Engineer: A phenylalanine on the target, ringed by binder side chains, stands out at this site. The target is Slr1168 protein from Cyanophyceae, and the design is a 93-residue minibinder.

Target sequence: MLTVTNYPHIRKIDDQPAHLERLPRIQVAHIVMDYLSHGWSVDEMCRQHPYLKPSEAYSAMGYYFDHQEEVDQQIQEQWQSIQEADSQPKSPFYSRLRSRGIL

Starting binder: SNLTKKEKIDLKKFKEAAEDFEGIAKEAEKTGKGDLQVLIDLPVFLKVAKKTNHKKEAVKLAKKLSRMLGLTGLFKKTIKTFDPEIFKIYKQN

A model of the two together, with the target as the first chain:
């Protein structure tokens, strides 16, 4: 179910991570991770991601600061999944490389 | 070319892995699904880059794909965590 937010350009649907309305693949969590990992201003984010509009980046940061627990949990869950998968090298990509003798 | 037999084999292995990995990233971009899988596969791709001695080329591709996917923060964190040697190259560009 679509939830109306107080943040333009940001869409929230039930249990899905909050994301850009125009570019649904781009999550608020991804924009926040750029901020936290690179120390980028919104201007720098937009230079690195020409498809990103400043209004979207500012609204995503606003959403984050009002919903920090939600977004931090999404970041943590994605990061935990990456770490857990590394300890279990079973990905189809890994398997293909093994079968080709590349690994 | 002046490449040794081993260097030719390594280049072929690297190119095959890079094309496969780029395909995974492009499918994720197209469908809007699979970002996590790209991040999971990134350390595996970097392992091939190290084994075949193509670290700079791998960094160039990883940066391109990270910007395409909007995942530059998570790519950076993943590379820093799983491959500090390649991370040194990643930081300079």

Analyst: That residue is the target's Phe93, which meets binder helices 1 and 2. Helices 2 and 4 cover the target helix carrying Trp79 and Ile82, and helix 4 also reaches the target's Met33 and His38. All structures and binding outcomes here are computed, not measured.

Engineer: What is the verdict on D41N, in binder helix 2?

Analyst: Detrimental to predicted binding. Like aspartate, asparagine hydrogen-bonds to target Ser91 and rests against Phe93. Elsewhere, binder Met68 loses its backbone hydrogen bond to target Arg25. The negative charge may matter, but the local contacts don't explain the drop.

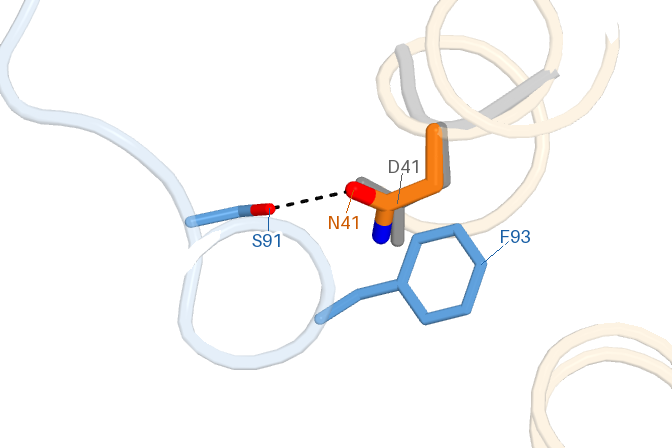
D41N beside target Ser91 and Phe93, with the old side chain gray, the new one orange and target residues blue. Here and below, any dashes link polar atoms that lie close in one sampled model; the discussion ignores those that don't recur across predictions.

Engineer: Does G73K, in helix 4, strengthen the binder's hold?

Analyst: No, predicted binding gets weaker. The glycine backbone hydrogen-bonds to target Asp34, whereas lysine finds no lasting partner. The binder shifts, and its Asp35 loses a salt bridge to target Arg25. A long side chain probably crowds this close approach.

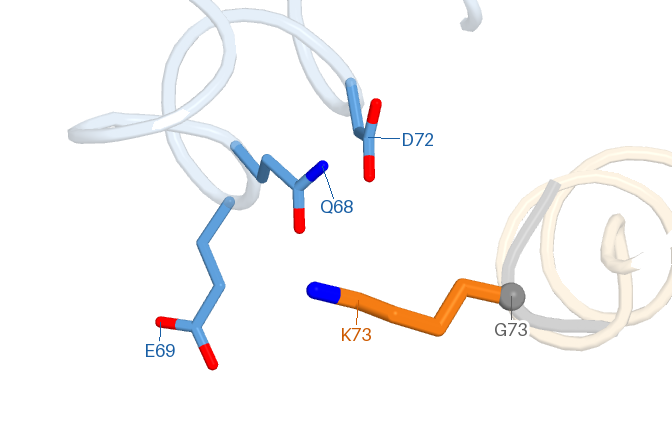
G73K with target Gln68, Glu69 and Asp72, the old binder overlaid on the new pose.

Engineer: Compared with the best design so far, does D35T in helix 2 improve binding?

Analyst: No, modelled binding declines. Threonine cannot form the salt bridge to target Arg25 and instead meets the target's Leu36 in a shifted pose. Helix 2 loses contacts with target Ser81, Ile82 and Ala85, suggesting that the charge pair helps position it.

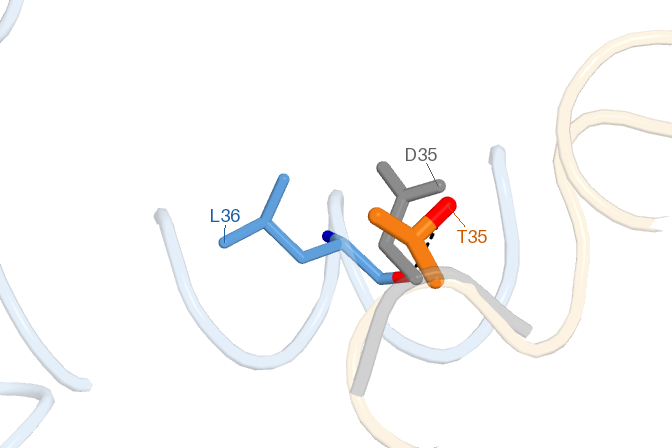
D35T with target Leu36, the old binder overlaid on the new pose.

Engineer: Good or bad for binding: S66G and R67K in helix 3, with L74W in helix 4?

Analyst: Bad, as predicted. Binder position 66 stops grazing target His49, and position 67 loses its backbone hydrogen bond to target Tyr51. Tryptophan meets target Met33 as leucine does, but the pose moves. No single swap can be blamed.

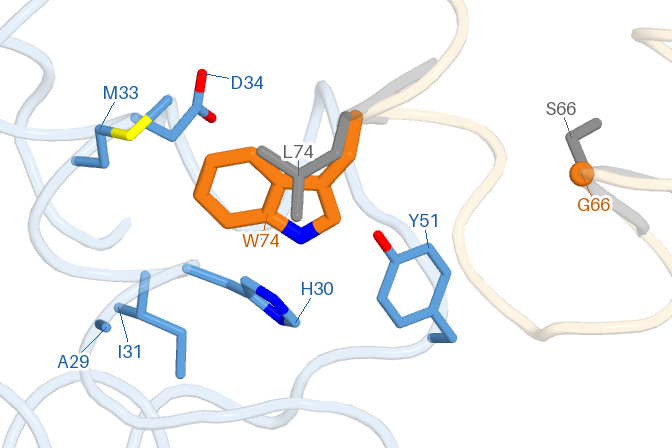
L74W and S66G with target residues including Met33 and Tyr51, the old binder overlaid on the new pose.

Engineer: Is S66P in helix 3, with K77L and T78L in helix 4, bad news?

Analyst: Yes, predicted binding suffers greatly. Binder Leu77 keeps lysine's contacts with target Met33 and Trp79, and binder Leu78 sits more firmly against target Trp79 and Ile82. However, helix 3 loses its backbone hydrogen bonds to target Arg25. Proline may distort that helix, though its effect isn't isolated.

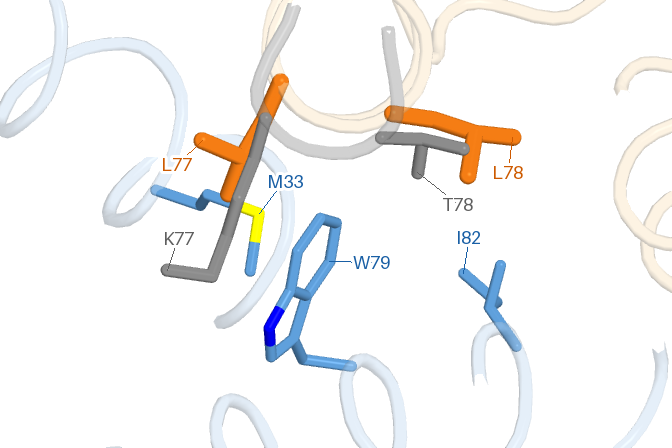
K77L and T78L beside target Met33, Trp79 and Ile82.

Engineer: What is the verdict on I40K, in helix 2?

Analyst: Highly beneficial in the prediction, so this candidate replaces the start as the best design so far. Isoleucine touches only target Ala85. Lysine lies along target Ser81, Ile82 and Ala85 and hydrogen-bonds to Ser81. Its long carbon chain and polar tip seem to suit this mixed surface.

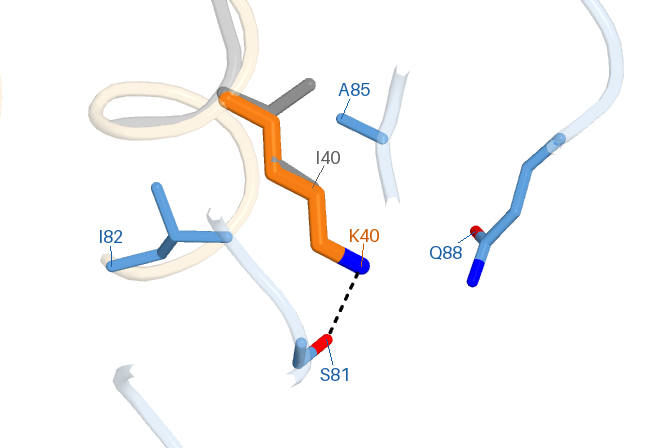
I40K beside target Ser81, Ile82, Ala85 and Gln88.

Engineer: Do D20E, P43L and M68I, in helices 1, 2 and 3 respectively, strengthen the hold?

Analyst: No, computed binding gets much weaker. Glutamate preserves aspartate's salt bridges to target Arg96 and Arg100, leucine just brushes target Ile82, and isoleucine lacks methionine's backbone hydrogen bond to target Arg25. This candidate alone cannot separate their effects.

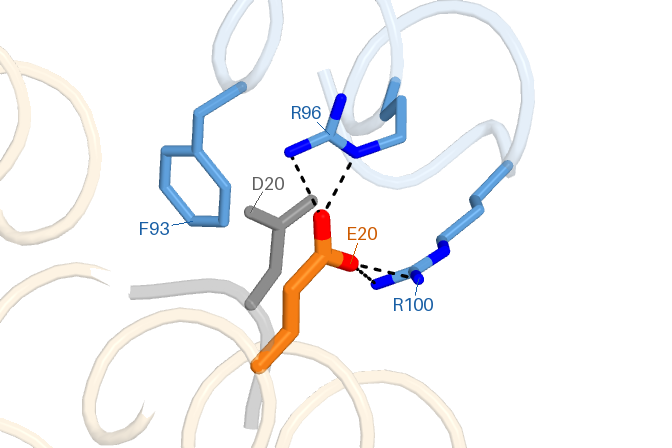
D20E beside target Phe93, Arg96 and Arg100.

Engineer: Against the best design so far, does P43L alone improve binding?

Analyst: No, predicted binding declines sharply. Proline has no stable target contact, and leucine only skims target Ile82, yet binder Asp35 and Val44 lose their respective contacts with target Arg25 and Phe93. Proline may give helix 2 the shape that places those residues.

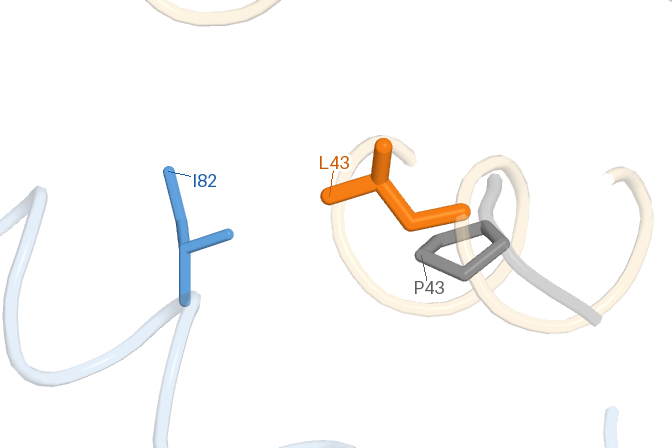
P43L beside target Ile82.

Engineer: Good or bad: F21Y, in helix 1?

Analyst: Neither, by the prediction, and it isn't kept. Both rings lean on target Phe93, and the added hydroxyl finds no target partner.

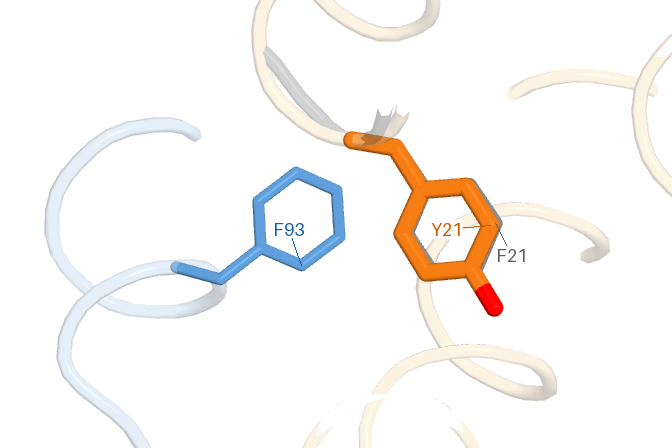
F21Y beside target Phe93.

Engineer: Is T72S, in helix 4, bad news for binding?

Analyst: No, predicted binding rises, and the swap is kept. Threonine hydrogen-bonds to target Asp34 and His38 and touches His49. Serine bonds to His38 through its backbone, meets target Trp40 and hydrogen-bonds to His49. Dropping the methyl group may let the hydroxyl orient better.

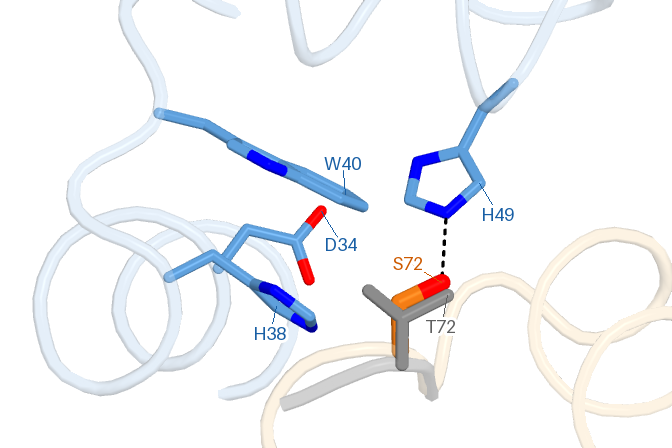
T72S among target Asp34, His38, Trp40 and His49.

Engineer: What is the verdict on P43L and L46M in helix 2, with F82Y in helix 4?

Analyst: Very detrimental to modelled binding. Tyrosine keeps phenylalanine's contact with target Gln83, adds a hydrogen bond to it and reaches Trp79. Binder position 46 stays off the interface, but the salt bridge to target Arg25 disappears. P43L is the likely culprit, given its effect alone.

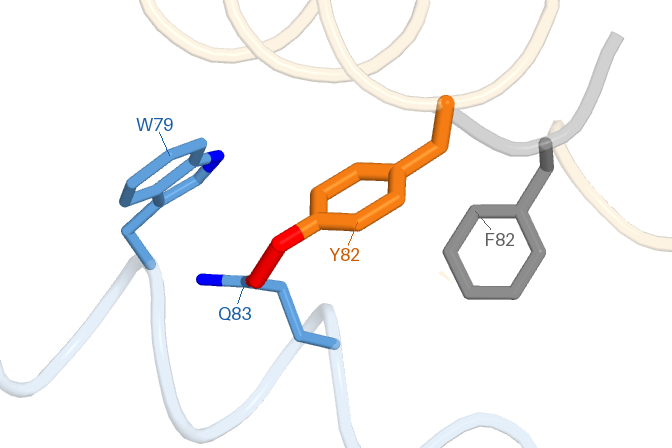
F82Y with target Trp79 and Gln83, the old binder overlaid on the new pose.

Engineer: Does L74Y, in helix 4, strengthen the hold?

Analyst: No, predicted binding stays roughly level, so leucine remains. Tyrosine keeps the contact with target Met33, adds His30, Gln78, Trp79 and Ile82, and hydrogen-bonds to Gln78. Binder Lys40 meanwhile leaves target Ala85, which may offset those gains.

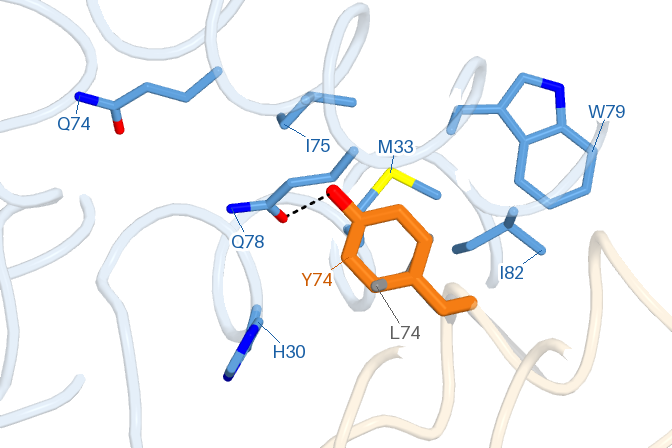
L74Y among target residues including His30, Met33, Gln78, Trp79 and Ile82.

Engineer: Does G70I in the loop before helix 4, with G73Y and L74N in that helix, improve on the best design so far?

Analyst: No, computed binding falls steeply. Isoleucine touches target Ile26 and His49, tyrosine touches target Met33 and Ser37, and asparagine still meets Met33. But the glycines' backbone hydrogen bonds to target Tyr51, Asp34 and Ser37 vanish. Added bulk plausibly holds the backbone away, though the swaps aren't separated.

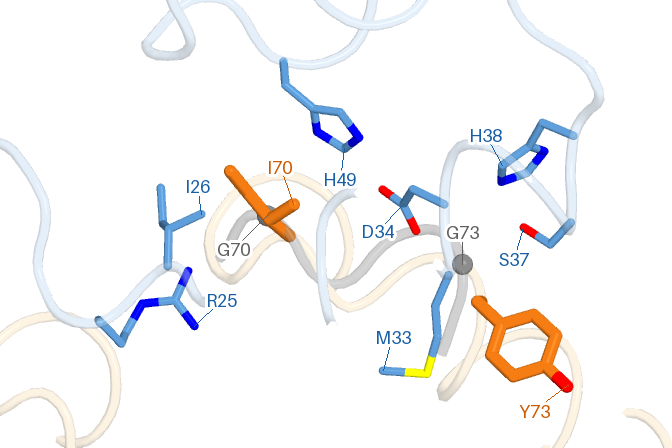
G70I and G73Y among target residues including Ile26, Met33, Ser37 and His49.

Engineer: Good or bad: Q37E in helix 2, with T78I and F82M in helix 4?

Analyst: Good for predicted binding, and all three carry forward. Isoleucine settles against target Trp79 and Ile82, which threonine hardly reaches. Methionine spans target Trp79, Ile82, Gln83 and Asp86, where phenylalanine meets only Gln83. Glutamate gives up a faint contact with target Ser91, and binder Lys47 gains a salt bridge to Asp86. Fuller hydrophobic packing is a plausible reason, but the credit belongs to the set.

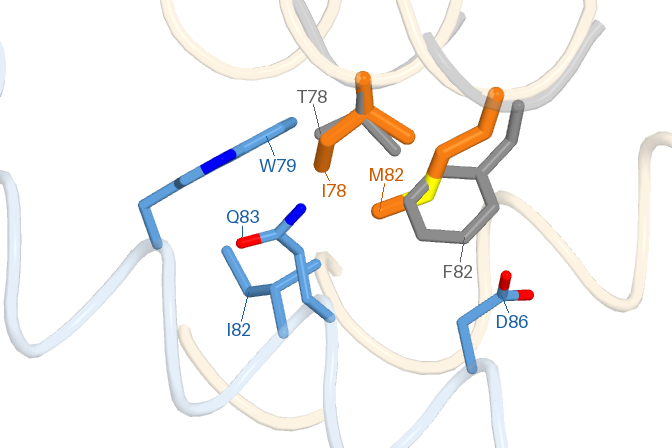
F82M and T78I beside target Trp79, Ile82, Gln83 and Asp86.

Engineer: Is S72T, restoring threonine in helix 4, bad news?

Analyst: Yes, predicted binding suffers, so serine stays. Threonine adds hydrogen bonds to target Asp34 and His38 but loses the one to His49. In both direct comparisons, the favored residue bonds to His49, hinting that this partner matters more.

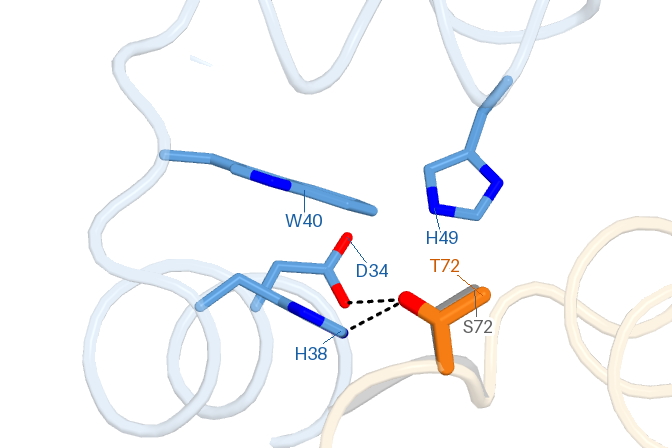
S72T among target Asp34, His38, Trp40 and His49.

Engineer: What is the verdict on F21L, in helix 1?

Analyst: Neutral in the prediction, and not kept. Leucine also rests on target Phe93, while binder Ala17 gains contact with target Leu97. An aromatic ring appears optional here.

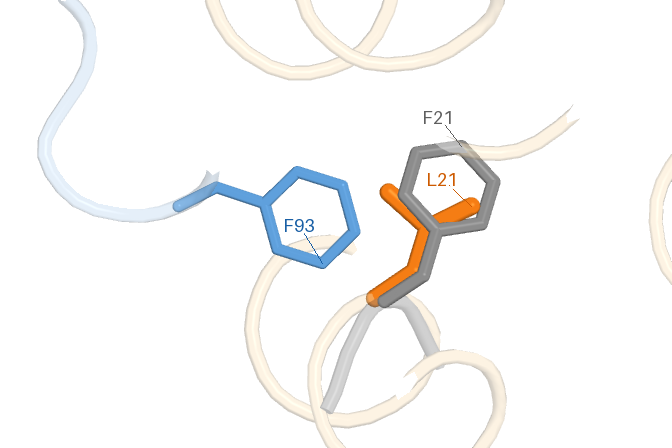
F21L beside target Phe93.

Engineer: Which design is best overall?

Analyst: The candidate carrying Q37E, I40K, T72S, T78I and F82M. It is predicted to bind far better than the start, with a confidently modelled interface.

Final binder: SNLTKKEKIDLKKFKEAAEDFEGIAKEAEKTGKGDLEVLKDLPVFLKVAKKTNHKKEAVKLAKKLSRMLGLSGLFKKIIKTMDPEIFKIYKQN

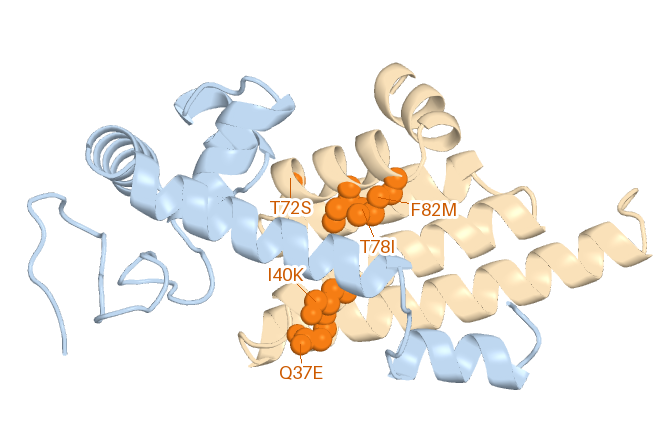
The final complex, with the target pale blue, the binder pale orange and side chains that differ from the start as orange spheres.

Engineer: What does this target want from a binder?

Analyst: Along the target helix from Trp79 to Asp86, the predictions favor a long, polar-tipped lysine at binder position 40 and, as part of a combined change, hydrophobic Ile78 and Met82. Near target His49, they favor a small hydroxyl side chain, the binder's Ser72.

Target Phe93 sits among the binder's hydrophobic Phe21, Ile24, Val44 and Phe45, with tyrosine or leucine also tolerated at 21. Binder acids meet the target's arginines: Asp20 pairs with Arg96 and Arg100, and Asp35 with Arg25.

The predictions favor keeping the binder's Asp35, Asp41 and Pro43, and avoiding bulk at its Gly73 and probably Gly70, where the backbone does the bonding. Extra contacts alone, as with tyrosine at binder position 74, need not improve predicted binding.